# Reviewing a minibinder against a Sphingomonadales two-component response regulator

Target sequence: MGRVYAKPVLGMMLPMEEGEPAPLPRTIRAGPALLDMFHRDARVDARWLGLHPREFAVLWHLAERAGEPVTRRQLLRHVWRLDFDPLTNRVAVAVCRIRACLRAAGVDGLIATIPDRGYLLRVANEALDSPECLRNDAA

Starting binder sequence: MSEEERKELKEHQLKRIEMVREEVERDPNPDLEQYESEMNGNLKFVFPFLPEEDREEILKKWEEVKRKMRQ

The site on this response regulator runs from a loop bearing Phe38 and His39, past Arg40 on a strand and the Trp48 to His52 loop, to a helix bearing Pro53, Arg54 and Glu55. Val79, Trp80 and Arg81 lie near that end. The 71-residue binder covers this surface with two helices.

Every structure and outcome here comes from computation, with no binding measured. Each candidate makes one change to the parent, the best design at that point, and is compared with it.

## F45H

Histidine at binder position 45, in helix 2, leaves predicted affinity about the same. The original phenylalanine rests against the target's Pro15 and Phe38, while histidine only grazes Arg40 as the binder repositions. The phenylalanine contacts seem dispensable, and the parent stays.

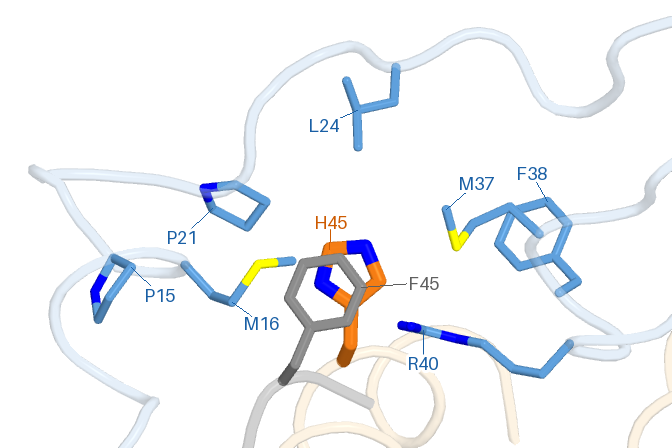
F45H near the target's Pro15, Phe38 and Arg40, with the old side chain gray, the new one orange and target residues blue. Here and below, any dashes link polar atoms that lie close in one sampled model; the description keeps to bonds found in a majority of the models.

## E23T

The calculation disfavors E23T, in helix 1. Binder Glu23 hydrogen-bonds to the target's His52, despite lying near the like-charged Glu55. Threonine is shorter and less suited to a helix, which may matter, but the candidate cannot be placed reliably enough to tell.

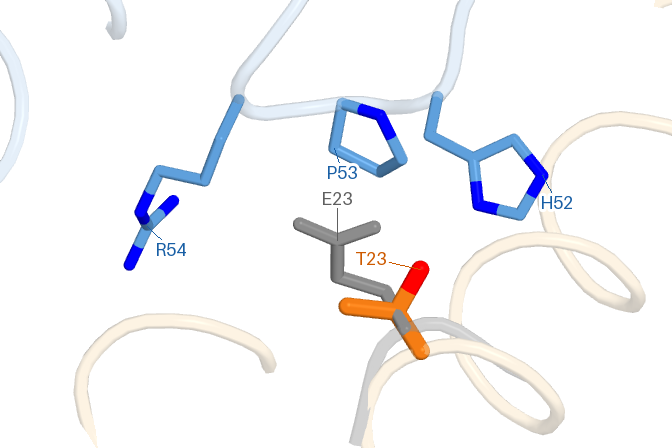
E23T laid onto the parent's pose, beside the target's His52, Pro53 and Arg54.

## F45L

F45L is expected to enhance affinity greatly. Leucine keeps the contact with the target's Phe38 and gives up Pro15. The binder resettles, bringing its Glu8 against the target's Trp48 and its Glu23 against Pro53, while its Glu22 loses packing with His52. A smaller hydrophobic side chain may let both helices seat better. This candidate becomes the parent.

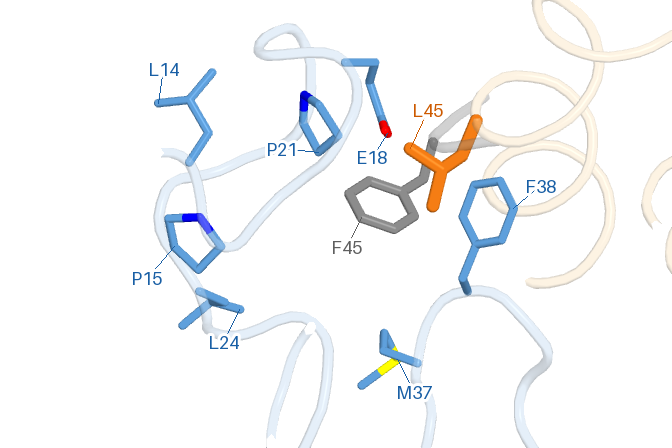
F45L with the target's Pro15, Met37 and Phe38.

## Y35H

With Y35H, in helix 2, the modelled interaction gets much weaker. Tyrosine lies against the target's Arg54, which the smaller histidine hardly reaches. The binder moves, its Gln34 meeting the target's Trp80 and its Glu22 losing a hydrogen bond to His52. A broad aromatic ring is probably the better partner for the arginine.

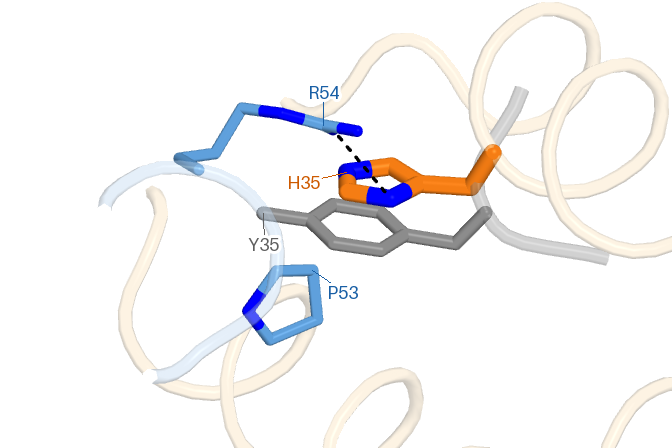
Y35H beside the target's Pro53 and Arg54.

## N42H

N42H, also in helix 2, is expected to reduce affinity. Asparagine only skims the target's Met37, Phe38 and Arg40, whereas histidine presses against Phe38, His39 and Arg40. Meanwhile, binder Leu45 loses the target's Phe38, binder Glu8 loses packing with Trp48, and binder His12 loses a hydrogen bond to Asp41. The added bulk seems to displace neighboring contacts.

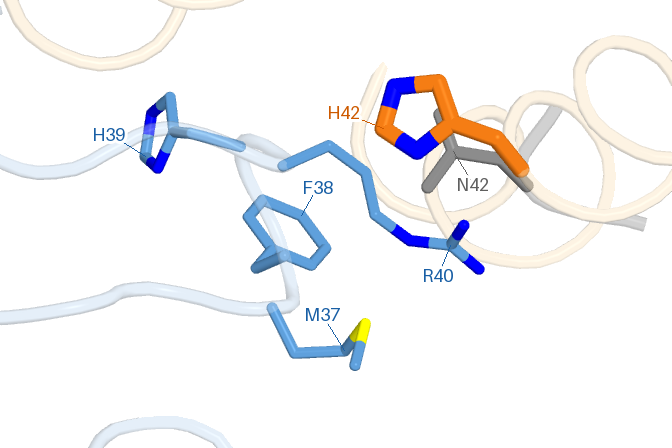
N42H among the target's Met37, Phe38, His39 and Arg40.

## M19Q

The calculation strongly disfavors M19Q, in helix 1. Methionine lies along the target's Gly50, Leu51 and His52, and glutamine merely brushes them. A new hydrogen bond from binder Arg16 to the backbone of target His39 does not compensate. Since the two side chains are similar in length, methionine's nonpolar character is probably what suits this loop.

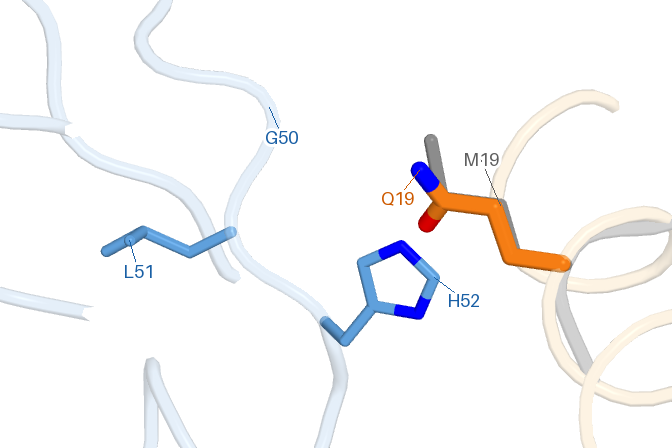
M19Q at the target's Gly50, Leu51 and His52, with the parent laid onto the new pose.

## Q34Y

Placing tyrosine at position 34 of helix 2 weakens the modelled interaction. Glutamine hydrogen-bonds to the target's Arg54 and the backbone of Val79, and leans on Arg81. Tyrosine only rests against Arg54. As the binder shifts, its Glu23 loses hold of Arg54 and takes over the His52 hydrogen bond from its Glu22. The ring may be too bulky for the previous arrangement.

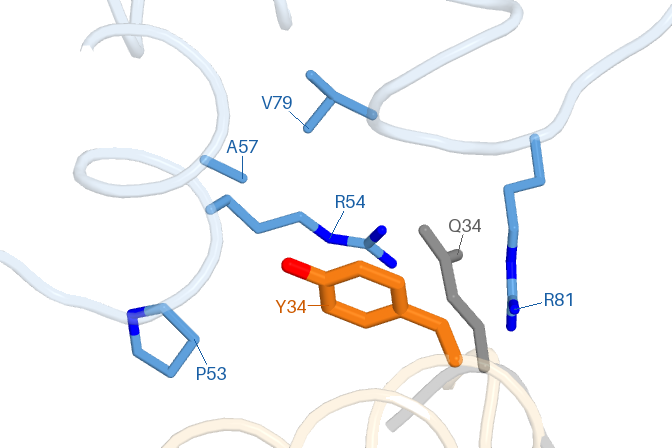
Q34Y near the target's Arg54, Val79 and Arg81, with the parent laid onto the new pose.

## R16Y

R16Y, in helix 1, is strongly favored by the calculation. The binder's arginine sits against the target's Arg40, putting positive charges together. Tyrosine keeps that contact without the charge and also reaches the target's Pro53. Relief of repulsion and ring packing probably both help. The new parent carries F45L and R16Y.

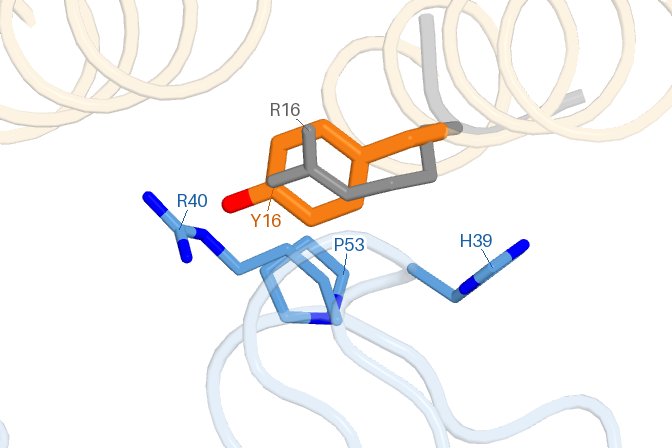
R16Y with the target's His39, Arg40 and Pro53.

## F49M

A large reduction in affinity is expected from F49M, in helix 2. Binder Phe49 meets the target's Phe38, and with methionine the complex has no dependable predicted arrangement. A flexible chain may be a poor substitute for contact between rings.

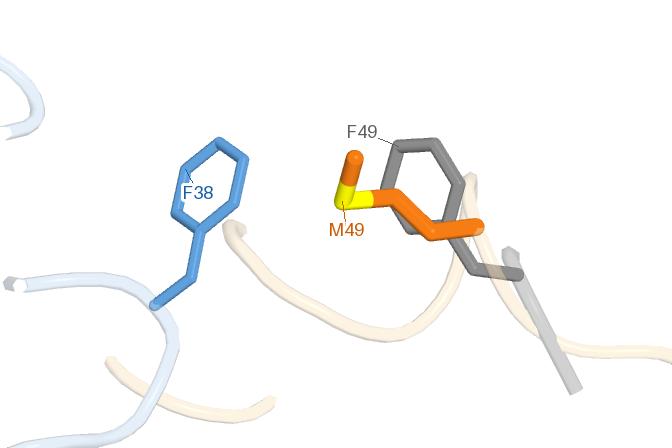
F49M beside the target's Phe38.

## L9F

The calculation is essentially indifferent to L9F, in helix 1. Leucine and phenylalanine both sit against the target's Phe38 and His39, so the larger group finds no new partner. The parent keeps leucine.

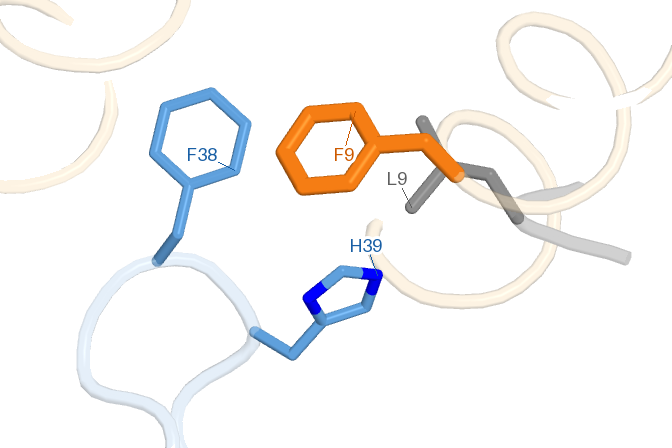
L9F beside the target's Phe38 and His39.

## E38Y

E38Y, in helix 2, makes the modelled interaction far weaker. Binder Glu38 forms a salt bridge with the target's Arg54, which neutral tyrosine cannot do. The candidate's placement is uncertain, so lost charge and added bulk both remain possible causes.

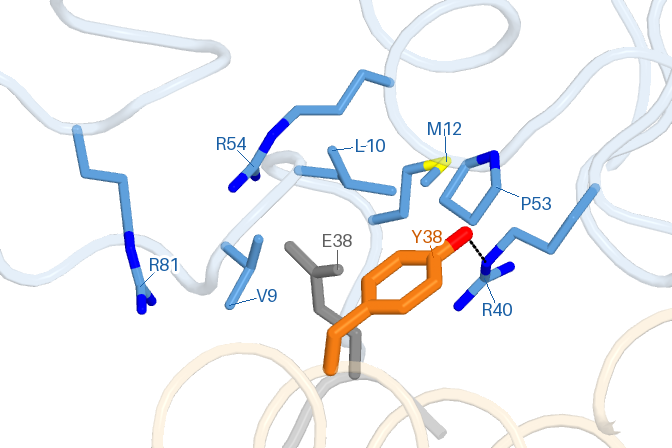
E38Y near the target's Arg40, Pro53, Arg54 and Arg81.

## E22T

Threonine at position 22 of helix 1 is heavily disfavored by the calculation. The parent's glutamate hydrogen-bonds to the target's His52. A short, neutral side chain would be unlikely to keep that bond, though the prediction yields no trustworthy arrangement in which to check.

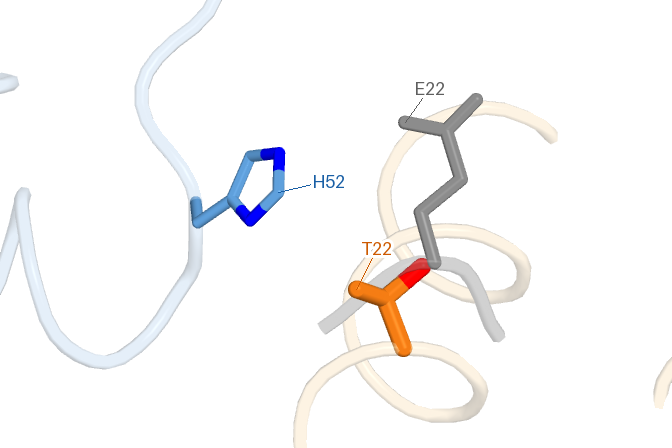
E22T beside the target's His52.

## E8S

Expected affinity holds roughly level with E8S, in helix 1. Glutamate hydrogen-bonds to the target's Trp48, while serine makes only glancing contact with His39 and Trp48. Binder Met19 gains contact with the target's Leu51. The hydrogen bond appears expendable, but the change is not carried forward.

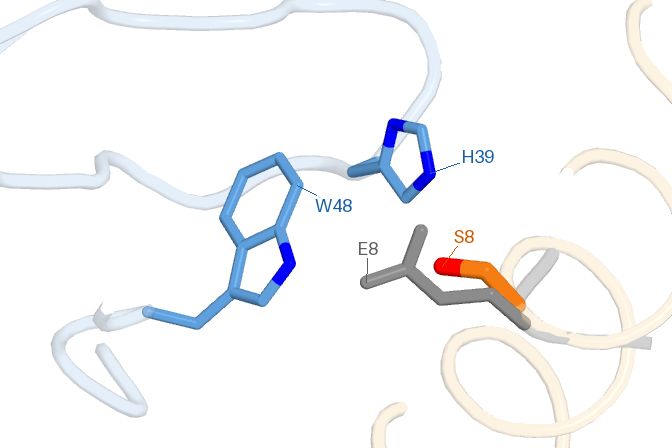
E8S near the target's His39 and Trp48, with the parent laid onto the new pose.

## E22Q

The modelled interaction gets weaker with E22Q. Glutamine matches glutamate's length, yet loses the hydrogen bond to the target's His52 and finds no lasting partner. Together with the threonine result, this suggests that the negative charge matters as well as reach.

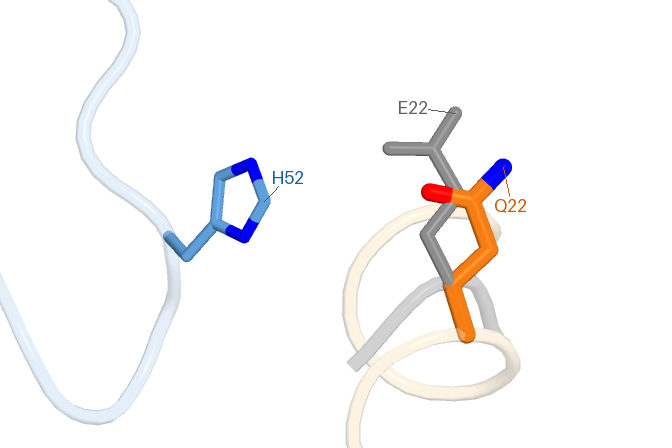
E22Q beside the target's His52.

## Q34L

Q34L makes little difference to predicted affinity. Glutamine's hydrogen bond to the backbone of target Val79 gives way to leucine contacts with Arg54 and Trp80, while contact with Arg81 persists. Binder Asp31 gains a salt bridge to the target's Arg81, and binder Glu22 loses its bond to His52. Gains and losses may cancel, and the parent keeps glutamine.

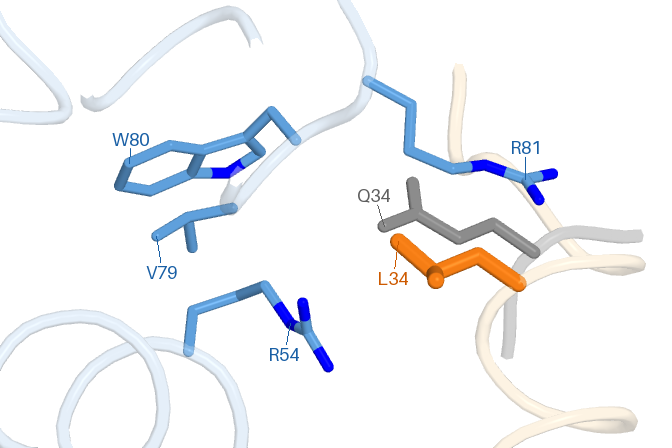
Q34L among the target's Arg54, Val79, Trp80 and Arg81.

## L45K

L45K is expected to reduce affinity sharply. Leucine's contact with the target's Phe38 disappears, and the binder adopts a different pose, with lysine against the target's like-charged Arg72. The hydrophobic patch around Phe38 probably accommodates a charged group poorly.

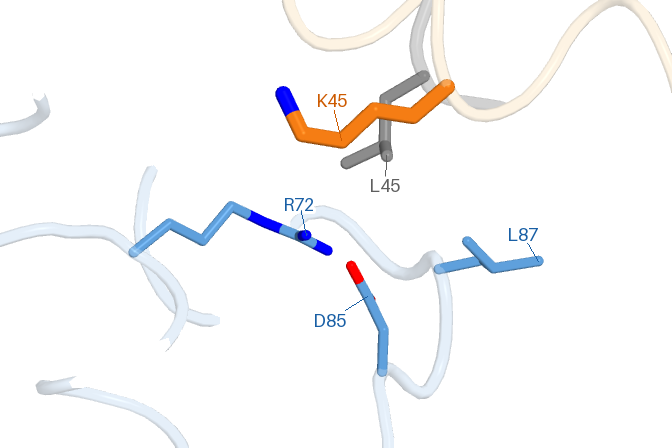
L45K near the target's Arg72, Asp85 and Leu87, with the parent laid onto the new pose.

## Y16Q

The calculation disfavors Y16Q. Glutamine exchanges tyrosine's contacts with the target's Arg40 and Pro53 for a hydrogen bond to the backbone of Leu51. Both residues are neutral, which suggests that tyrosine contributes through its ring, beyond simply avoiding a positive charge.

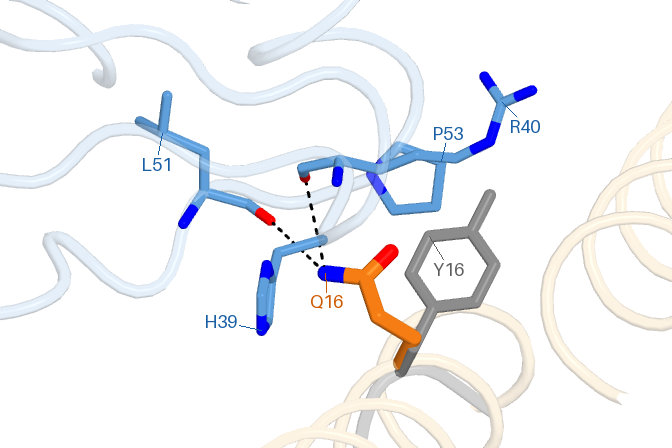
Y16Q among the target's His39, Arg40, Leu51 and Pro53.

## E23R

With E23R, the modelled interaction becomes much weaker. Binder Glu23 now lies against the target's His52, Pro53 and Arg54, and hydrogen-bonds to the Arg54 backbone. Arginine might seem a match for the target's nearby Glu55, but it cannot accept that hydrogen bond and would bring positive charge near Arg54. These explanations are tentative, because the candidate's position is unresolved.

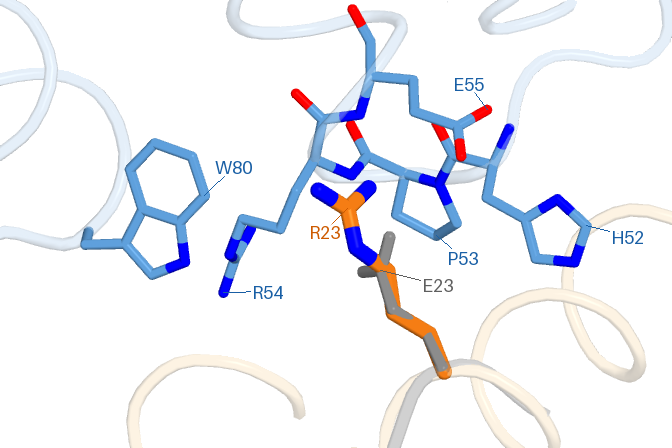
E23R laid onto the parent's pose, near the target's His52, Pro53, Arg54 and Glu55.

## The resulting design

The best design carries F45L and R16Y. The calculation strongly favors it over the start and predicts its interface with confidence.

Final binder sequence: MSEEERKELKEHQLKYIEMVREEVERDPNPDLEQYESEMNGNLKLVFPFLPEEDREEILKKWEEVKRKMRQ

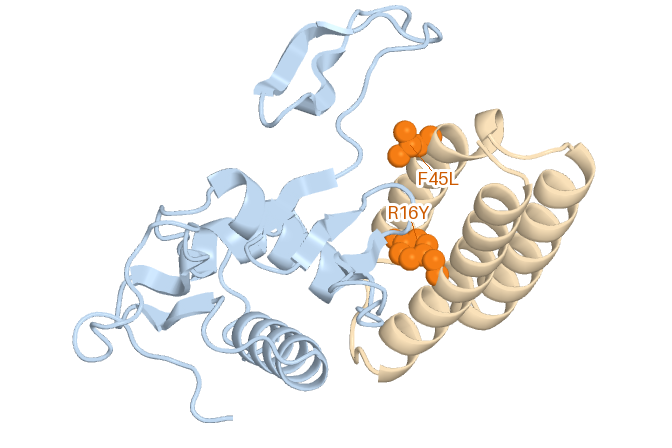
The final complex, with the target pale blue, the binder pale orange and the changed side chains as orange spheres.

## What this target wants

Around the target's Phe38, the predictions favor hydrophobic side chains of the right shape: leucine at binder position 45 and phenylalanine at 49. Position 42 does better with asparagine than with the bulkier histidine.

In the middle of the site, they favor tyrosine at binder position 16, across the target's Arg40 and Pro53, and methionine at 19, along the Gly50 to His52 loop. Around the target's His52 and Arg54, they favor glutamates at binder positions 22, 23 and 38 and tyrosine at 35.

There is more latitude at binder position 8, which tolerates serine, and at 9, which tolerates phenylalanine. Position 34 accepts glutamine or leucine, though tyrosine is disfavored.

The predictions argue against positive charge at binder positions 16, 23 and 45, against glutamine at 16 or 19, and against giving up the glutamates that face the target's His52 and Arg54.